The target is the ChsH2 C-terminal OB-fold domain-containing protein from Cellvibrionales.

Target sequence: MSQPDLLKQPFELGFTYTRSTGPVVGRFLTGLRNREIIGNRASDGRVIVPPMEYDPVTADALDEFVPVSDEGVIVSWAWVSEPREAHPMEKPFAWAMIRLKGADVPMIHCVAAPEESAVSTGARVKARWVDEPRGYITDIACFELMGDAS

Starting minibinder sequence: SEKKFKVKITVEDEDNEPNIELEEVLRYLERYLEEAEDLEELKIRVRLVIANVKGFVLYYLGKDEFRITIEIEELEN

Here is the predicted structure of the unmutated complex.
Amino acid sequence: MSQPDLLKQPFELGFTYTRSTGPVVGRFLTGLRNREIIGNRASDGRVIVPPMEYDPVTADALDEFVPVSDEGVIVSWAWVSEPREAHPMEKPFAWAMIRLKGADVPMIHCVAAPEESAVSTGARVKARWVDEPRGYITDIACFELMGDAS
Amino acid sequence: SEKKFKVKITVEDEDNEPNIELEEVLRYLERYLEEAEDLEELKIRVRLVIANVKGFVLYYLGKDEFRITIEIEELEN
């Protein structure tokens, strides 16, 4: 890598993943089946959701699981005005990065809202759980706006 | 705030097709990476983004295999 002439070159990282359920992912999905959201703690003190198998700082295995709240705040979002059949919601919604209370890393999920203008960075949300959780990320049907902080 | 990195994230499924459901999410993840204060924090955030995308694609979208490509350019202030 060279930076002496101020030329900008893309630095590319490529990763290929195959579906698998390791013990860390299994713990997270089992938590969802029980309507619990589980993260784990990295060596720098960050609570990561979904939990990671290896510490992002040291690469050591992570095994300290920590429950986090099913309430959080929106930190980033994009509005989906015309949901497609593959999308998790039939009505317009927001794809969002949501920082749950007790977590230091936001996670991806959808937010139900009546219109785009109802969604804002910092808005409070709470998980809406399906009636029969099965151990999937969609056991949280969506997050819903809670209104002003109280 | 002043960005130090420009980032592009591409996800391709087993048919080597971009996953359209992820495009909106990928734009948010790119911004998360671009907000890193320095290279050390960026490296950590990349690992967190990969874990987040992996969980989303494999378990939420139900794809069996995929590839993530992250292109990063360091910007001058």

All structures here are computed, and each effect comes from comparing predicted interfaces rather than from measurement.

The first step applies E65->V/E73->Q to the starting design, which serves as the template, meaning the best design so far. Both positions lie in the binder's second strand, where E65 grazes target Y17 and T18 and E73 has no lasting partner. Predicted binding by this variant trails that of the template. No reliable bound arrangement emerges, so the contacts offer no explanation, and neither substitution can be blamed alone.

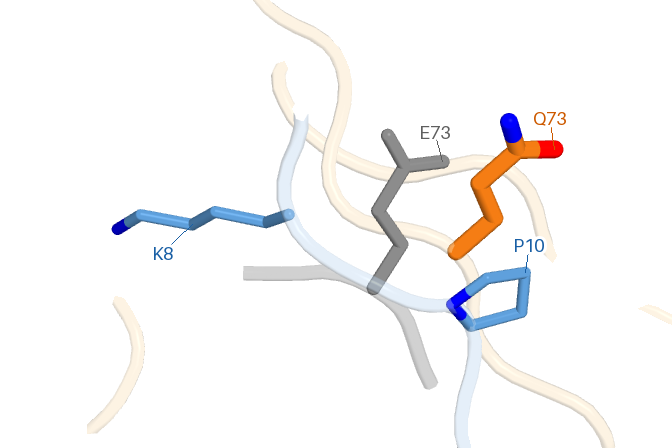
E73->Q beside target K8 and P10, with the old side chain in gray, the new one in orange and target residues in blue. Here and below, any dashes link polar atoms that lie close in one sampled model; some don't hold up in repeat predictions, and the text doesn't count them.

R31->K exchanges one positive side chain for another in the binder's first helix, where the arginine brushes target S76. Modelled affinity decreases, with the template as reference. The variant cannot be placed on the target with confidence, and so light an original contact does little to explain the loss. R31 stays.

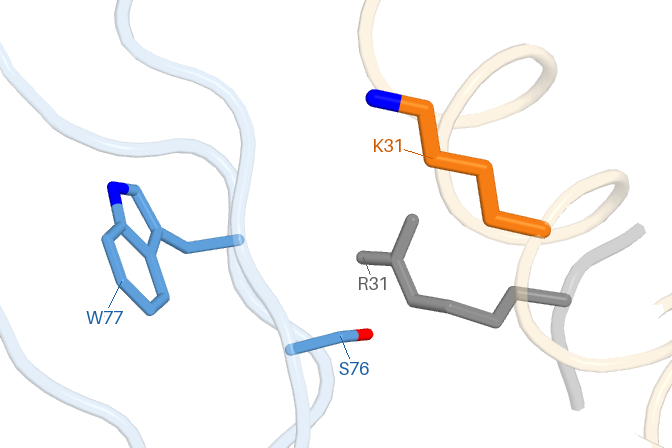
R31->K near target S76 and W77.

R67->E reverses a charge in the second strand, at a residue that rests against target G14. The prediction for this substitution is weakened binding relative to the template, and the binder's placement becomes uncertain. Repulsion from target E12, which borders this strand, is one possible cause, though there is no dependable structure to support it.

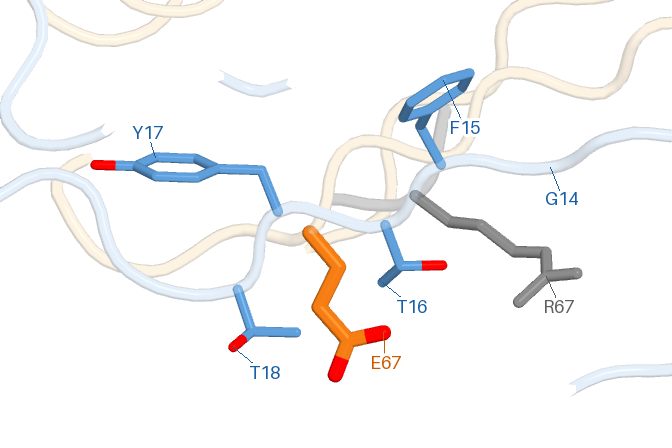
R67->E alongside target G14, F15, T16, Y17 and T18.

D64->W alters the loop leading into that strand. The aspartate engages target R19 through both a backbone hydrogen bond and a salt bridge. Binding by the variant is expected to fall short of the template's. No well-defined complex is obtained. Tryptophan cannot form the salt bridge, and its bulk may also suit the loop poorly.

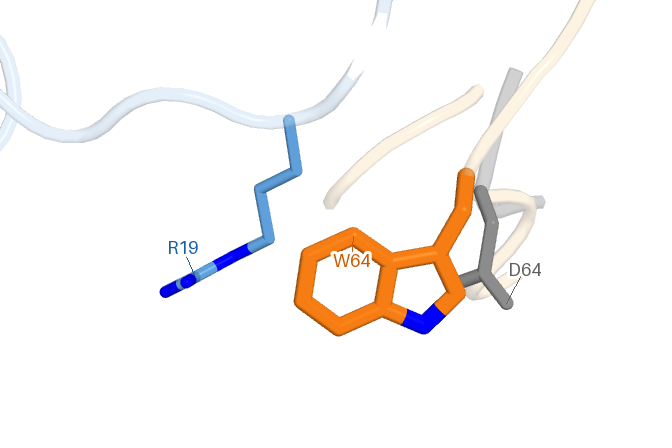
D64->W next to target R19.

L58->E puts a charge in the binder's second helix, where leucine lies against target T18 and R19. Computed affinity is roughly maintained, and the template is kept, as it is whenever a variant only ties. The glutamate still touches R19 and forms hydrogen bonds with target S20, including its backbone. These may just repay the cost of taking a carboxylate out of water.

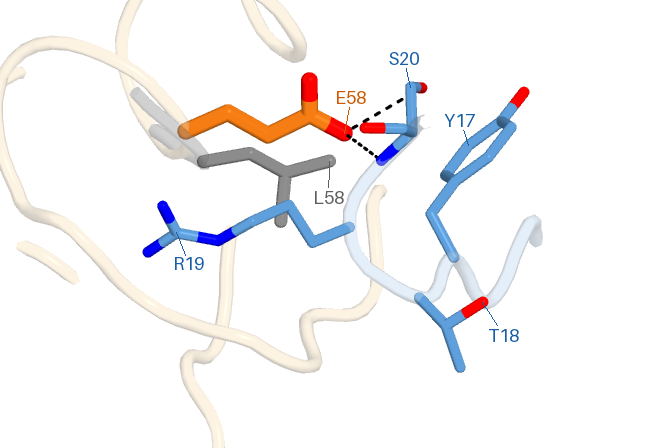
L58->E with target Y17, T18, R19 and S20.

In the same helix, L48->R replaces a leucine nestled against target I48, P56 and V105. Here the predicted verdict is essentially unchanged binding relative to the template. The arginine makes only glancing contact with target P106. Since the original packing disappears at little apparent cost, it probably contributes little to the interface.

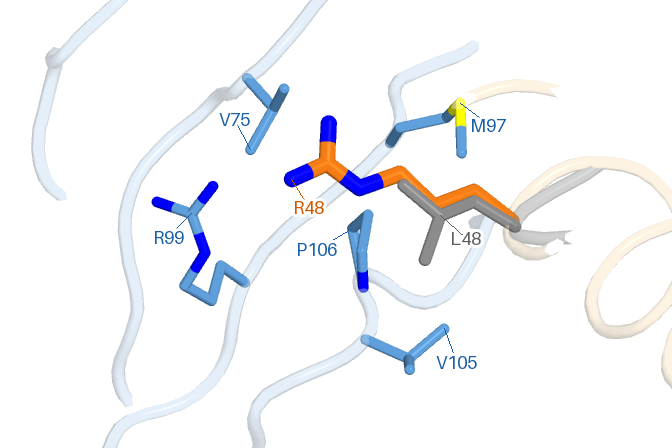
L48->R near target V75, M97, R99, V105 and P106, with the old binder superimposed on the new pose.

L58->D returns to the leucine beside target T18 and R19, this time with a shorter acid. Modelled binding by the variant resembles that of the template. The aspartate contacts target Y17 and S20, hydrogen bonding to the former and to the backbone of the latter. Binder V57 gains contact with target Y17 and R19, while binder I50 and F66 lose their packing against Y17 and binder E21 leaves target H87. The gains and losses plausibly cancel.

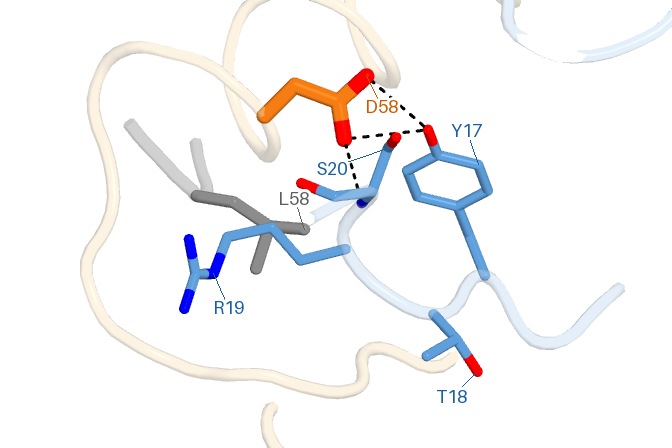
L58->D among target Y17, T18, R19 and S20.

L58->M offers the same site, next to target T18 and R19, a flexible nonpolar chain. Predicted affinity holds at about the template's level. The methionine lies against target Y17 and R19, and its backbone hydrogen bonds to R19. Elsewhere, binder E21 reaches target W95 and binder I50 loses Y17. With acidic and nonpolar residues faring alike, position 58 appears permissive.

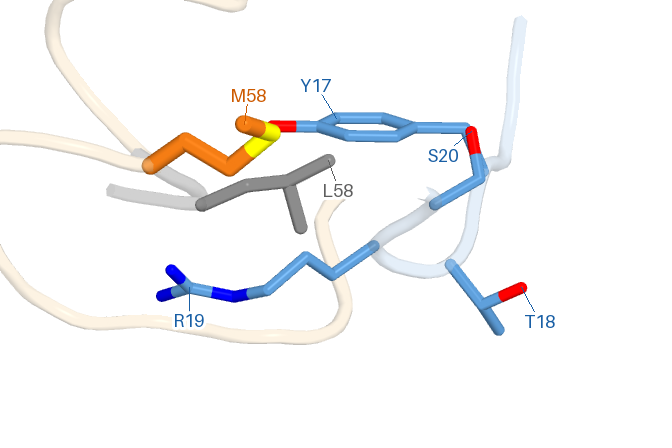
L58->M beside target Y17, T18, R19 and S20.

I72->S shrinks a second-strand residue whose backbone is hydrogen bonded to that of target F11. The computed result is little change in binding relative to the template. Serine preserves that bond, and binder L42 now touches F11. Pairing between strands relies on main-chain atoms, which probably explains why so different a side chain is tolerated.

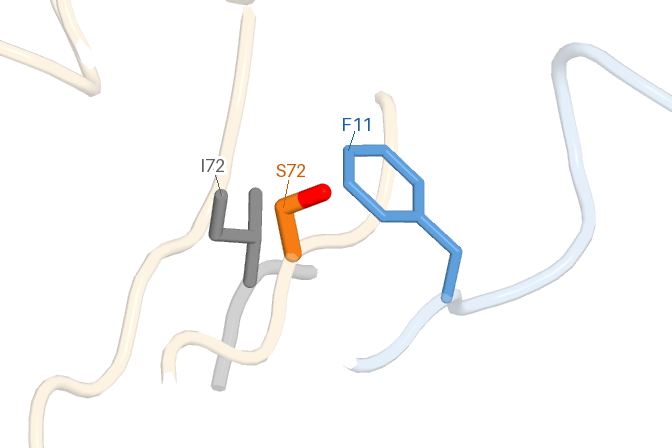
I72->S next to target F11.

The next step, E21->M, changes a first-helix glutamate that forms a salt bridge with target R84 and leans on target A86 and H87. Predicted binding by the variant surpasses that of the template, and it becomes the new template. Methionine gives up the salt bridge, keeps A86 and H87, and adds target W95. Binder I20 also meets H87, although binder I50 and L58 lose their packing against target Y17 and R19, respectively. Covering an aromatic surface with a nonpolar chain seems worth more here than an ion pair, for which water competes.

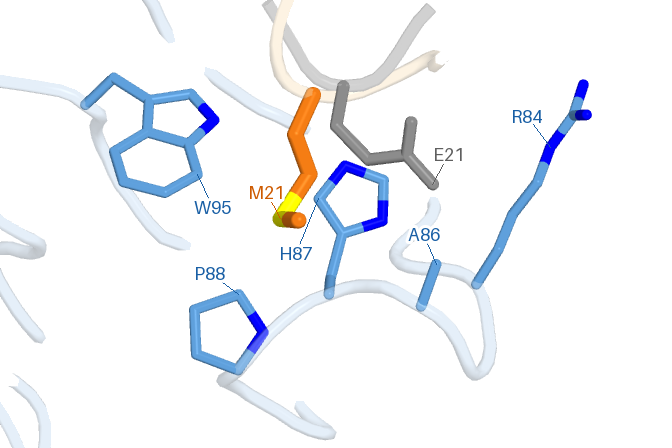
E21->M with target R84, A86, H87, P88 and W95.

One helical turn along, V25->K replaces a binder valine that sits against target W95. Modelled affinity decreases sharply from that of the template, and no trustworthy complex is found. The likely reason is that lysine brings a long, charged side chain to a nonpolar patch, where it would have to shed water without a compensating partner. Valine is retained.

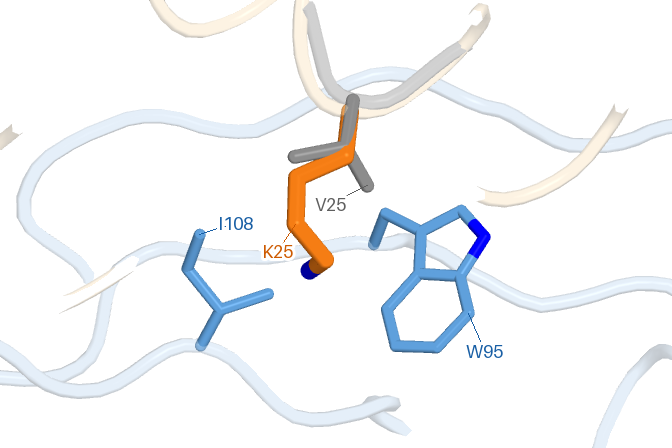
V25->K near target W95 and I108.

Y28->M lies another turn along the first helix. The tyrosine contacts target S76, W77 and A78, with hydrogen bonds to S76 and to the backbones of target S76 and M97. For this substitution the prediction is greatly improved binding relative to the template, and it is carried forward. Methionine keeps the packing and extends it to target W95, A96, M97 and I108.

Around it, binder V25 gains target I108, binder Y32 gains target V75, and binder R31 hydrogen bonds to the backbone of W77, while binder N52 loses its bond to the backbone of I108. A slender, flexible chain probably fits this largely nonpolar surface better than a rigid ring, letting the helix settle more closely.

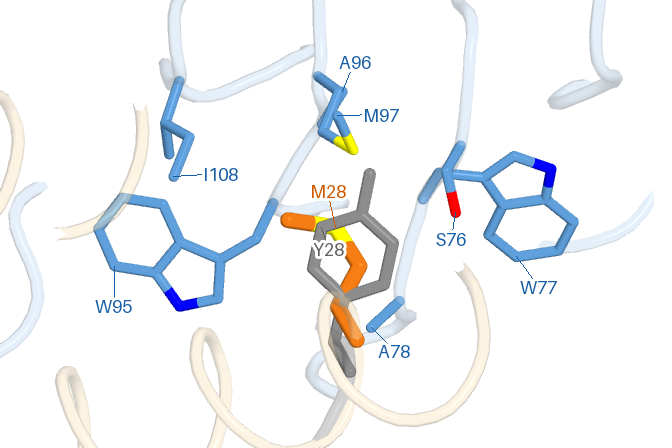
Y28->M among target S76, W77, A78, W95, A96, M97 and I108.

F56->V trims a second-helix ring that presses against target W95 and I108. Computed binding by the variant falls far behind that of the template, so F56 stays. Valine still reaches I108 but not W95, and binder Y60 loses its packing against target H109. The short, branched side chain presumably leaves a gap beside the tryptophan, and it is also less suited to a helix.

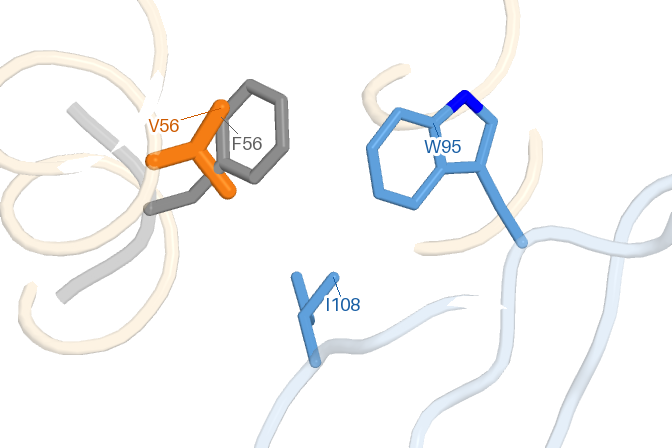
F56->V beside target W95 and I108.

F66->N removes another ring, this one in the second strand, where the residue meets target Y17 through both packing and a backbone hydrogen bond. Affinity is expected to stay near that of the template, which is kept. Asparagine loses the packing but preserves the bond between backbones. As at position 72, the main chain seems to supply the useful interaction.

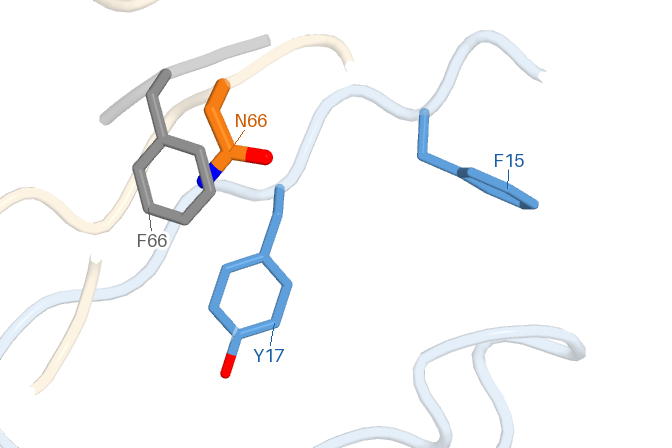
F66->N near target F15 and Y17.

N52->F enlarges a second-helix residue that hydrogen bonds to the backbone of target P106 and touches target I108. The modelled outcome is weakened binding relative to the template. Phenylalanine spreads across target M97, V105, P106 and I108 but forfeits the hydrogen bond. Binder Y32, K54 and F56 lose contact with target V75, M52 and I108, respectively, while binder I50, L58 and E73 gain target Y17, V25 and K8. The ring may both deprive a backbone group of its polar partner and disturb neighbouring packing, costs that a wider reach does not repay.

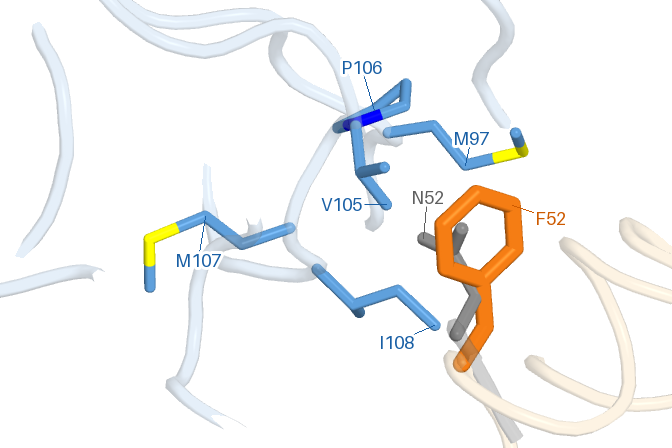
N52->F with target M97, V105, P106, M107 and I108.

I50->M changes a second-helix residue resting on target F15. Predicted binding by the variant is comparable to that of the template, and isoleucine remains. Methionine keeps F15 and also reaches target Y17. That contact has come and gone in earlier steps without tracking the outcome, which suggests that it matters little.

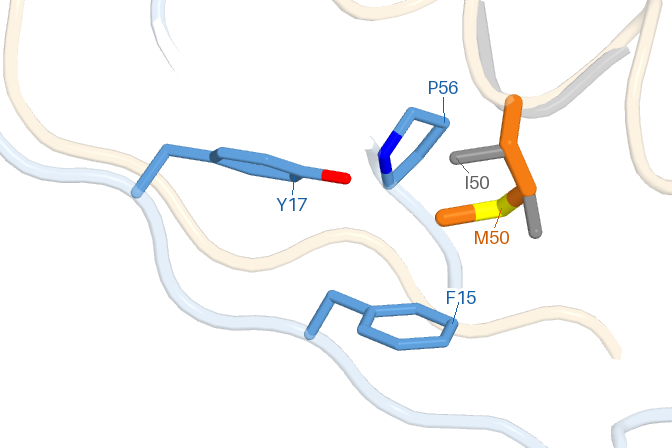
I50->M near target F15, Y17 and P56.

L58->V/Y60->W alters two residues near the end of the second helix. In the current template, L58 only skims target S20 and V25, whereas Y60 contacts target W95, H109 and I137 and hydrogen bonds to H109. Computed affinity increases over that of the template, and both substitutions are adopted.

Valine just grazes target V25. Tryptophan keeps the tyrosine's packing partners, adds target P88 and T138, and hydrogen bonds to the backbone of target I108 instead of to H109. Binder M21 meanwhile loses target A86. The larger ring, with its own hydrogen bond donor, offers a plausible explanation, but neither substitution is tested alone and the gain belongs to the pair.

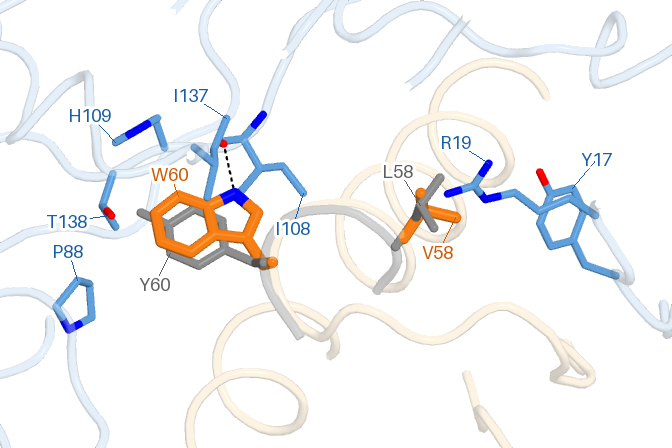
L58->V/Y60->W with target Y17, R19, P88, I108, H109, I137 and T138.

L48->E/K54->I adds one charge to the second helix and removes another, at residues touching target V105 and M52, respectively. The prediction for the pair is about the same binding as the template, so neither is kept. Glutamate forms salt bridges with target R46 and R99 and contacts V105 and P106. Isoleucine lies against target Y17, M52 and P56, and binder D64 gains a salt bridge with target R19. These added contacts do not explain the tie, though desolvation costs or opposing effects of the two substitutions might.

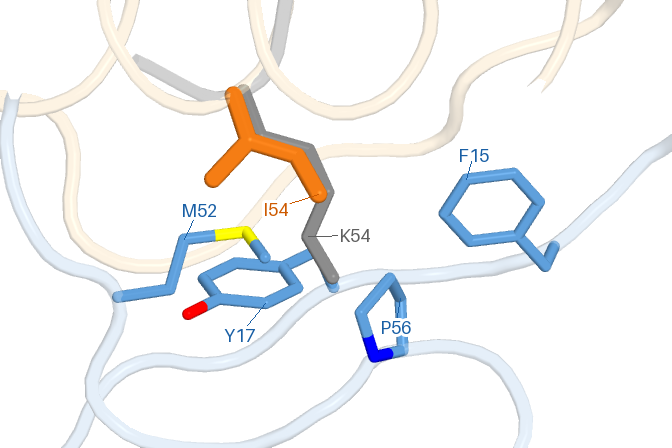
K54->I beside target F15, Y17, M52 and P56.

Y32->F removes the hydroxyl from a first-helix ring lying across target V75, S76 and M97. Modelled binding by the variant is close to that of the template, which stays as it is. Phenylalanine touches the same residues, suggesting that the ring provides the contact and the hydroxyl is dispensable.

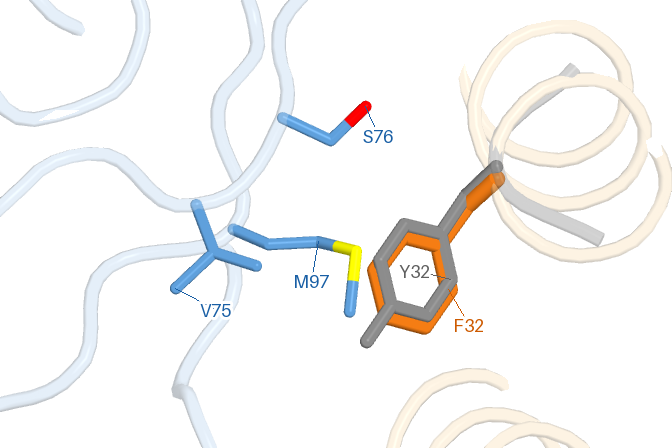
Y32->F near target V75, S76 and M97.

The best design in the series carries E21->M/Y28->M/L58->V/Y60->W. It is predicted to bind far better than the start, and its interface is modelled with confidence.

Its sequence: SEKKFKVKITVEDEDNEPNIMLEEVLRMLERYLEEAEDLEELKIRVRLVIANVKGFVVYWLGKDEFRITIEIEELEN

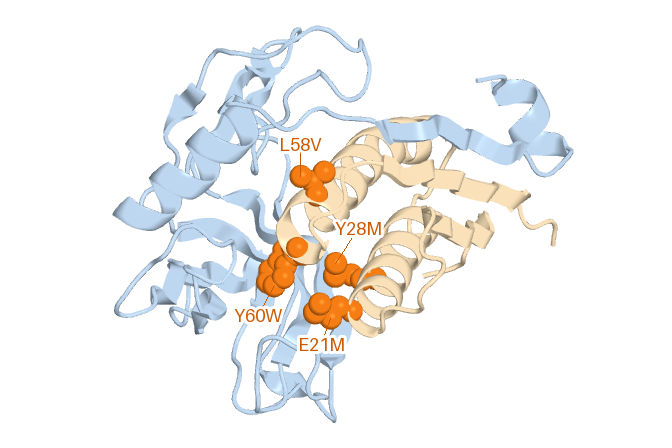
The whole final complex, with the target in pale blue, the binder in pale orange and the side chains that differ from the start as orange spheres.

Above all, the predictions favor close nonpolar coverage of the target surface around W95 and I108. On the binder's first helix, this means methionine at 21 and 28 with valine at 25 between them, while either tyrosine or phenylalanine serves at 32. On the second helix, they favor an aromatic ring at 56 that reaches target W95, and a small polar asparagine at 52 that bonds to the backbone of target P106. Tryptophan at 60, assessed only together with valine at 58, extends the covered area to target P88 and T138.

The binder's second strand pairs with target L13 and F11 through the backbones of positions 70 and 72. Side chains at binder positions 48, 50, 58, 66 and 72 tolerate the replacements tried, and extra polar contacts at 48 or 58 bring no clear predicted benefit. The predictions disfavor lysine at 25, a small side chain at 56 and a bulky ring at 52. With less structural explanation, they also favor keeping binder R31, D64 and R67, and avoiding the paired substitution E65->V/E73->Q.